# Fitting a helical minibinder to a DUF1801 protein

The site on this target, a DUF1801 domain-containing protein from Flavobacteriales, posed a problem of mixed chemistry. Its strands and loops placed aromatic rings among lysines and small polar side chains, so a binder had to cover greasy surface while accommodating groups that prefer water. Nothing was tested at the bench: all structures and changes in binding were computed.

Target sequence: MHILHELILKIMPDAQLWFLDGKNNEGKIISNPNIGYGLLNLHYTGGKTKAFYQIGMSANTGGISLYIMGIKDKAYLAQTFARQLGKANVSGYCIHFKSLKDLNMTVLEEIIRFGSGPK

Starting minibinder, 91 residues: MSKAERRALVMERFARRFNDLVERLAKENDAPPQAIPTLKDVVAIMKSVDDPEEARRYIARLEEIIRYYFPPRAARILIDEVRRFAREWLQ

Here is the predicted structure of the unmutated complex.
Amino acid sequence: MHILHELILKIMPDAQLWFLDGKNNEGKIISNPNIGYGLLNLHYTGGKTKAFYQIGMSANTGGISLYIMGIKDKAYLAQTFARQLGKANVSGYCIHFKSLKDLNMTVLEEIIRFGSGPK
Amino acid sequence: MSKAERRALVMERFARRFNDLVERLAKENDAPPQAIPTLKDVVAIMKSVDDPEEARRYIARLEEIIRYYFPPRAARILIDEVRRFAREWLQ
């Protein structure tokens, strides 16, 4: 989605970009392609870390998904923003909606600013 | 309680439990980070699904993705949650 992409870049102008094609090692498609923004270190068991994006965006047959990957409290988005966001499904750090016109764009911008903060 | 209200409660309980398990098990089992948003995205889409045939397709999709990303023991835990959801939601 061009409009959402431009909004994210406005908020995160220096963000590292990720382009994930959704294919496994054998070239089979296992997920929708997504664009990632920024850099987050996910902490794994045993002190291991893996790099990933802070914010992700994916288009699918049901609409658009936005992933705010750095959220510690999985209920936070739903409790803080879901009532004000508009017509969207919020589950943990995933926001799914059919069209940007269904959303309060000020609230969406707040969510992106929240997710773009320092890790 | 109406059928729609029951389905909404079943879906919300599943989404909360499943999404938490996905993140924990991915980090405990060295899964690629992509596994986490991939599975959560399917759950988010399922919240808008009313058609049982479409729901069965997404349930099967969840099990396929789980088996790809997770070793058998962790995959069993996640699949058991998916199948509990399926039994409760598709009644």

Each mutant was built from the current lead, the best design up to that point, and compared with it.

## Helix 1 and the polar contacts around it

The first mutation was K27→E. The binder's K27 lay against target Y44 and shared a backbone-to-backbone hydrogen bond with target T45. Predicted affinity fell sharply. The mutant could not be placed reliably on the target, so its contacts were unknown. Because glutamate has the same backbone groups as lysine, the likely cause was the reversed charge or the shorter side chain.

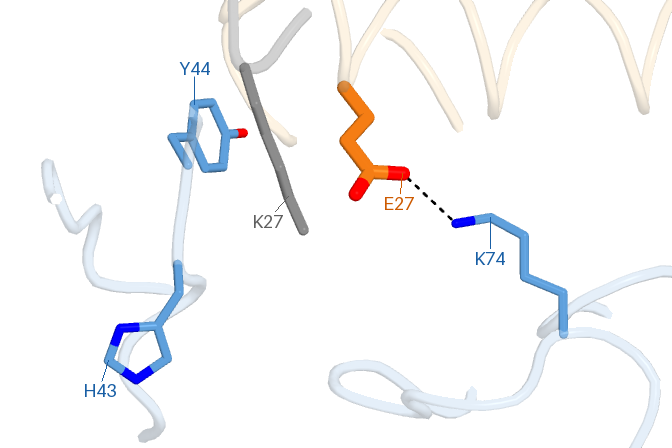
The binder's K27→E, with the old side chain in gray, the new one in orange, and target H43, Y44 and K74 in blue. These views use one predicted model apiece and draw its polar contacts as dashes; the discussion ignores those that don't recur across predictions.

N19→S and Y68→F came together. In the current lead, N19 hydrogen-bonded to target S91, while Y68 on helix 3 rested against target N24 and I30. The pair was predicted to be very harmful, and no trustworthy complex emerged. Serine shortens a polar side chain and phenylalanine removes a hydroxyl, but this mutant could not separate their effects.

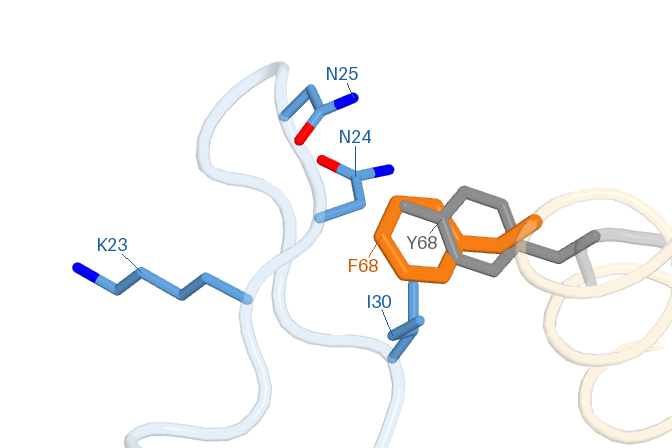
The binder's Y68→F, with target K23, N24, N25 and I30.

D41→E lengthened an acid on helix 2 that hydrogen-bonded to target N60 and S65 and leaned on Y67. Predicted affinity was essentially unchanged, and the mutation was not kept. The glutamate retained those partners, added hydrogen bonds to target N32, S58 and Y67, and reached C94, while binder K40 lost its hydrogen bond to target Y93. That loss, or the cost of ordering a more flexible side chain, may have offset the gains.

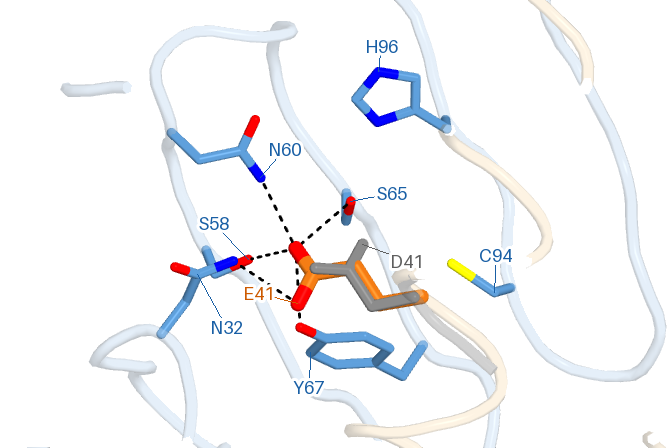
The binder's D41→E among target N32, S58, N60, S65, Y67 and C94.

E23→Q replaced the helix 1 glutamate that formed a salt bridge with target K74. A steep fall in predicted affinity followed, and the binder's position became uncertain. Glutamine has nearly the shape of glutamate without its charge, which suggested that the attraction to K74 mattered.

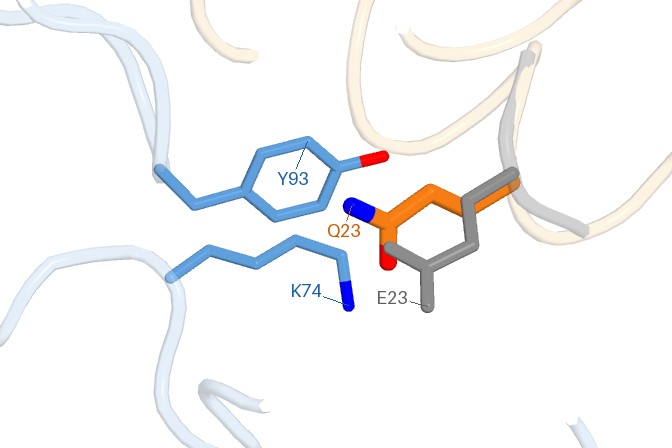
The binder's E23→Q, overlaid on the current lead's pose beside target K74 and Y93.

## The turn between helices 1 and 2

D30→E altered a loop residue that made salt bridges with target K48 and K50, along with a backbone hydrogen bond to K50. The change was predicted to be strongly harmful, leaving no dependable binding geometry. Since the charge was preserved, this loop probably relied on aspartate's shorter reach or its suitability for tight turns.

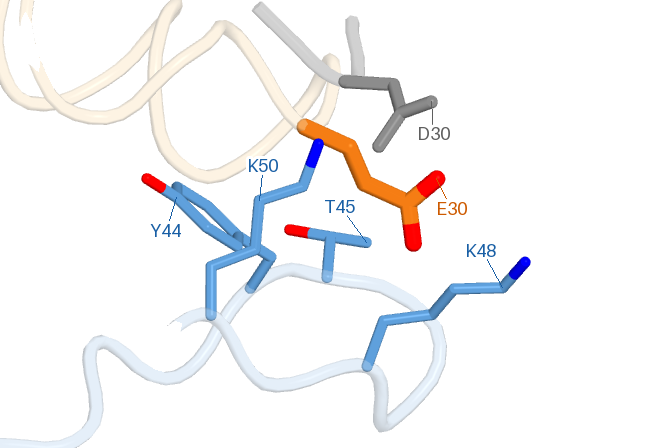
The binder's D30→E near target Y44, T45, K48 and K50.

P33→F put an aromatic ring early in helix 2, where the proline nestled against target L42, K50 and F52. Predicted affinity dropped far below that of the current lead, and the modelled complex was unreliable. Phenylalanine may have been too large, or the binder may have needed proline's rigid backbone to start the helix.

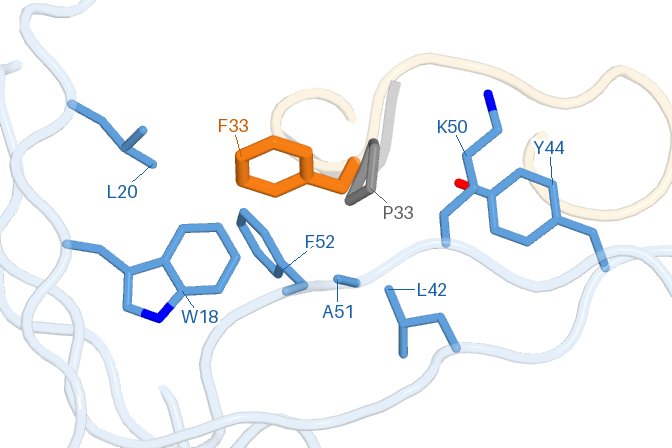
The binder's P33→F, superimposed on the current lead's pose with target L42, Y44, K50 and F52.

I36→N exchanged a hydrophobic side chain, which sat against target Y93, for a polar one of similar size. This was predicted to do severe harm, with no credible arrangement of the two proteins. An amide pressed against an aromatic ring would probably give up water without gaining good hydrogen bonds in return.

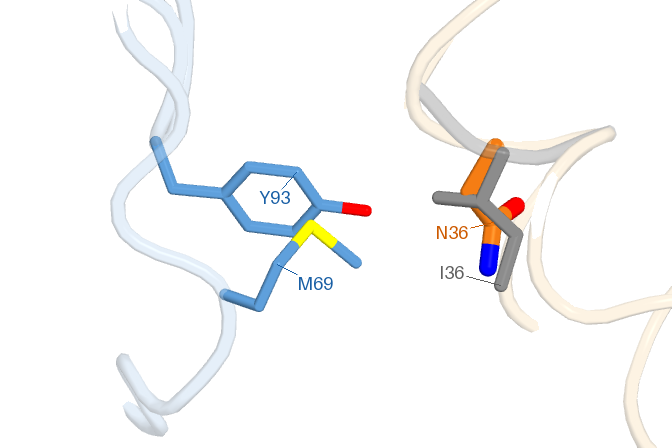
The binder's I36→N, laid over the current lead's pose next to target M69 and Y93.

A26→M enlarged a helix 1 residue that only grazed target Y44. The mutation was predicted to be harmless but no improvement, so alanine stayed. Methionine settled against Y44, and nearby contacts shifted: binder I36 reached target M69, and binder P37 and K40 engaged target Y67. However, D41 no longer leaned on that ring, and K40 lost its hydrogen bond to target Y93. The gains and losses apparently balanced.

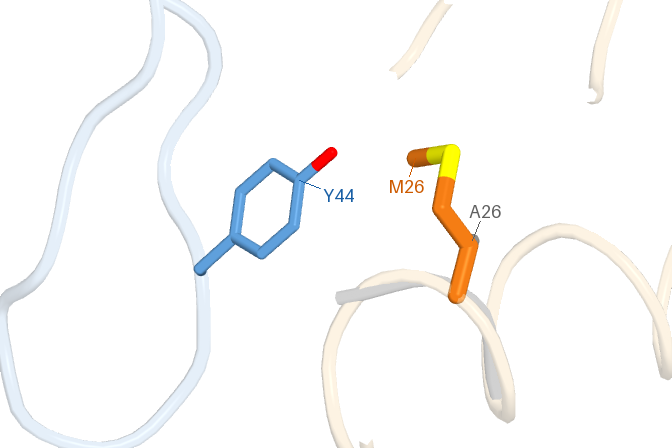
The binder's A26→M beside target Y44.

## Helix 3 and the tip of helix 2

Y58→H and Y68→W changed two tyrosines on helix 3. The former made only glancing contact with target T61, and the latter lay against target N24 and I30. Together they lowered predicted affinity greatly, and no convincing complex remained to inspect. Tryptophan might have crowded the target loop, or histidine might have disturbed the binder's own fold; neither was examined alone.

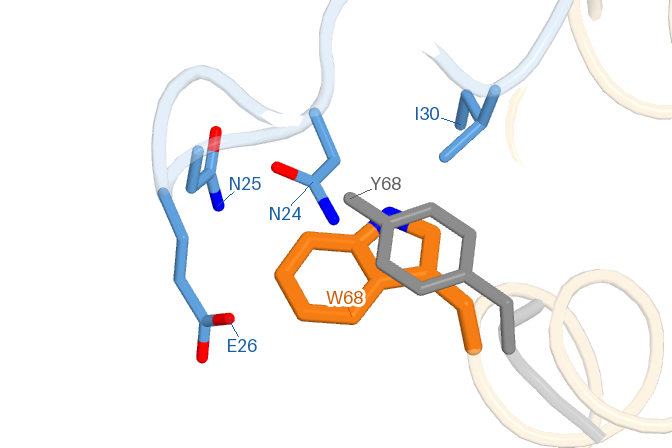
The binder's Y68→W, with target N24, N25, E26 and I30.

P33→M placed a flexible side chain where proline met target L42, K50 and F52. Predicted affinity fell heavily, and the binder found no well-defined position. With both methionine and phenylalanine disfavored, the likely requirement was proline's compactness or backbone constraint, since hydrophobicity alone did not suffice.

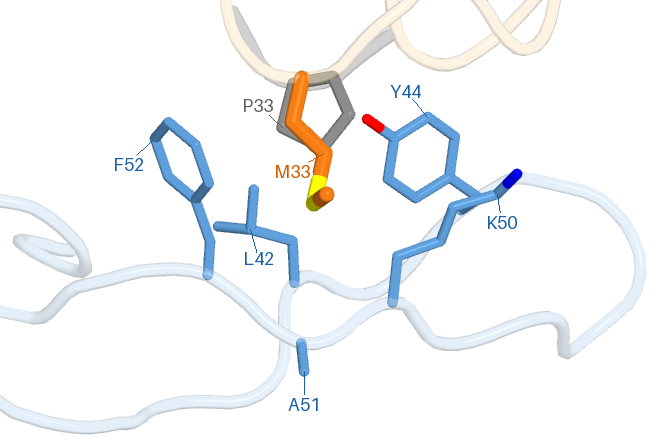
The binder's P33→M among target L42, Y44, K50, A51 and F52.

I65→V trimmed a carbon from a helix 3 residue that just brushed target I30. Predicted affinity held steady, and the starting design remained the current lead. Valine touched I30 just as lightly, while binder E23 gained a hydrogen bond and close contact with target Y93. Position 65 seemed too peripheral for so small a change to matter.

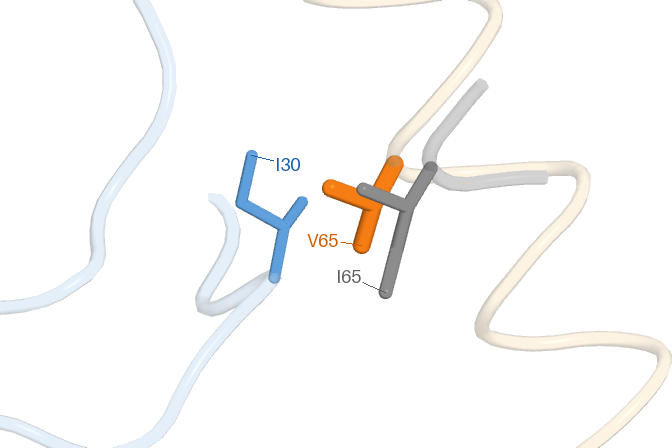
The binder's I65→V next to target I30.

## The middle of helix 2 and its neighbors

K40→T shortened and neutralized a binder residue that lay along target Y93 and hydrogen-bonded to it. Predicted affinity rose greatly, and this mutant became the current lead. Threonine itself only skimmed target S91 and C94. Around it, binder D41 and A44 came against target C94, and A44 gained a backbone hydrogen bond to target N89, although D41 lost its bond to target N60. The benefit probably came from removing lysine, whose positive charge may have been unwelcome near target K74.

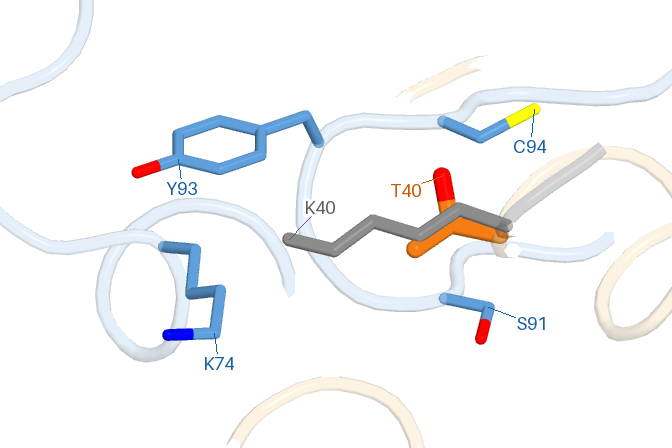
The binder's K40→T, with target K74, S91, Y93 and C94.

D41→E and Y68→L were then made together. By now D41 hydrogen-bonded to target S65 and Y67 and contacted C94, while Y68 still rested on target N24 and I30. The combination was predicted to be helpful, and both mutations were carried forward. E41 kept those contacts and also fitted closely against S65. L68 lay against target K28 and I30, and binder E64 lost its salt bridge to K28. Glutamate's reach or leucine's smaller hydrophobic shape could have been responsible. D41→E alone had been neutral, but that was with lysine at position 40, so the credit could not be assigned.

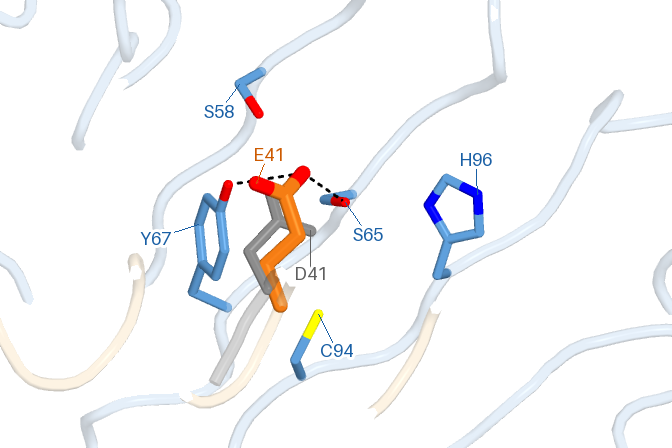
The binder's D41→E facing target S58, S65, Y67, C94 and H96.

## The surface around target K74 and S91

N19→S was next made by itself, shortening the binder residue that hydrogen-bonded to target S91. It was predicted to be harmless, without a gain, and was left behind. Serine lost the bond and made only faint contact with target K74 and G92, so the bond appeared dispensable here. This cast suspicion on Y68→F in the earlier pair, although the current lead had changed in between.

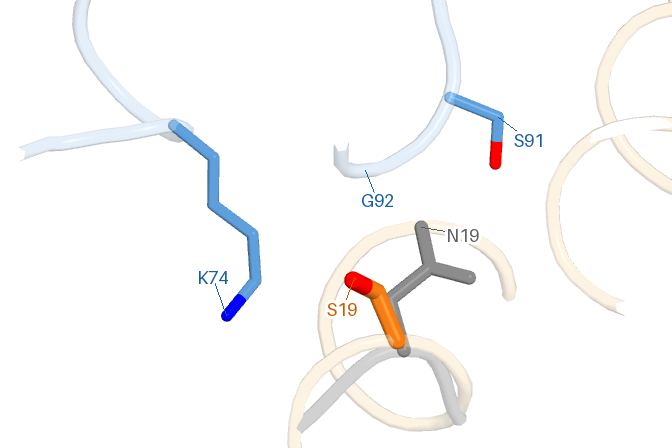
The binder's N19→S near target K74, S91 and G92.

R16→Q removed a positive charge from a helix 1 residue that scarcely reached target Q79. There was no appreciable change in predicted affinity, and arginine was retained. Glutamine made no consistent contact with the target, as might be expected for a position facing mostly solvent.

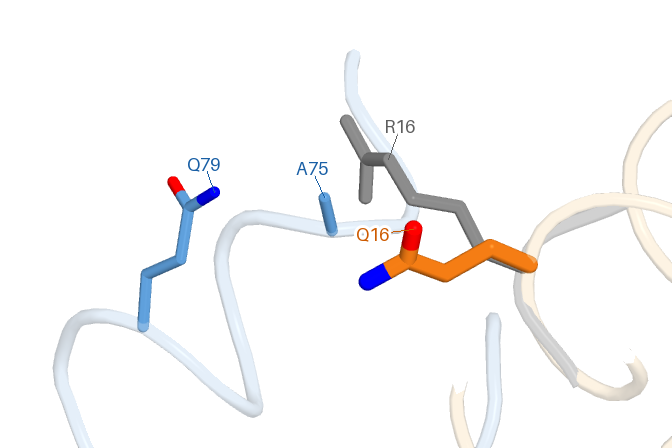
The binder's R16→Q, with target A75 and Q79.

N19→W and E23→Y introduced two aromatic residues on helix 1. N19 hydrogen-bonded to target S91, while E23 formed a salt bridge with target K74 and both touched and hydrogen-bonded to target Y93. Predicted affinity fell a long way. Both new rings lay against K74, and W19 also contacted target G92 and kept a bond to S91. However, the salt bridge and position 23's contacts with Y93 vanished, and binder E41 drew away from target C94. Loss of the acid was a plausible cause, in keeping with E23→Q, though tryptophan's bulk could have contributed.

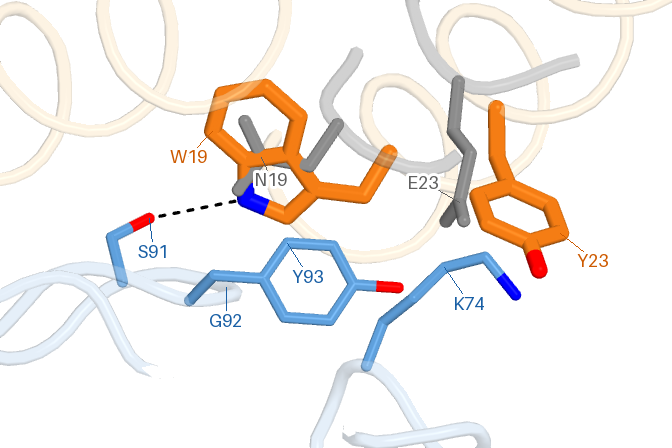
The binder's N19→W and E23→Y beside target K74, S91, G92 and Y93.

T40→M lengthened the helix 2 residue that lightly touched target S91 and C94. The mutation was predicted to be helpful, and the mutant became the current lead. Methionine stretched across target K74, G92 and Y93. It offered roughly lysine's reach without the charge, which suggested one explanation for all three residues tried here: threonine relieved repulsion, and methionine added nonpolar contact as well.

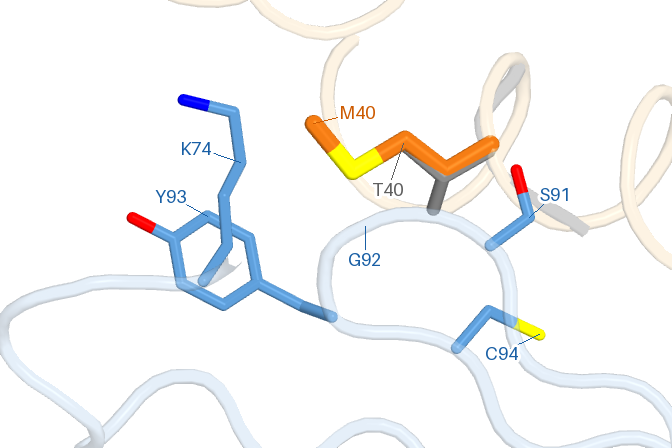
The binder's T40→M among target K74, S91, G92, Y93 and C94.

## What this target wants from a binder

The best design overall carried K40→M, D41→E and Y68→L. Its predicted affinity was far above that of the starting design, and its interface was modelled with confidence.

Final sequence: MSKAERRALVMERFARRFNDLVERLAKENDAPPQAIPTLMEVVAIMKSVDDPEEARRYIARLEEIIRLYFPPRAARILIDEVRRFAREWLQ

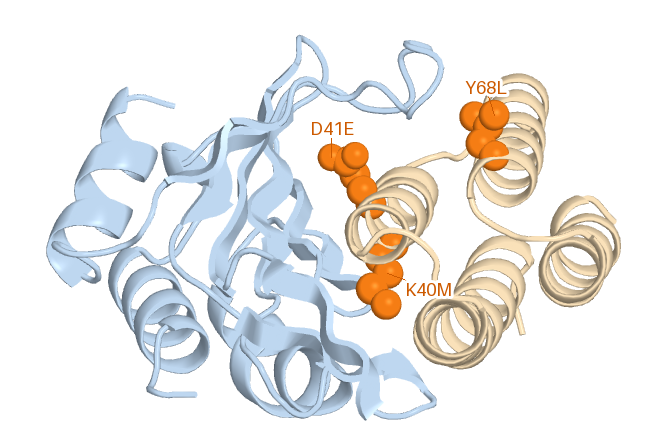
The whole final complex, with the target in pale blue, the binder in pale orange, and side chains that differ from the start as orange spheres.

The predictions favored a long, uncharged, hydrophobic side chain at binder position 40, against target K74, G92 and Y93. Next to it, either acid at position 41 could hydrogen-bond to target S65 and Y67. Glutamate there was favored in combination with leucine at position 68, which covered target I30.

They also favored keeping the binder's E23 paired with target K74, K27 against target Y44, and the short acid D30 beside target K48 and K50. The aromatic surface was best served by compact P33 against target F52 and hydrophobic I36 against target Y93. Binder positions 16, 19, 26 and 65 each tolerated the single substitution tried, without predicted benefit.

The predictions argued against lysine at position 40, loss of the acid at 23, charge reversal at 27, a longer acid at 30, large replacements for proline at 33, and a polar amide at 36.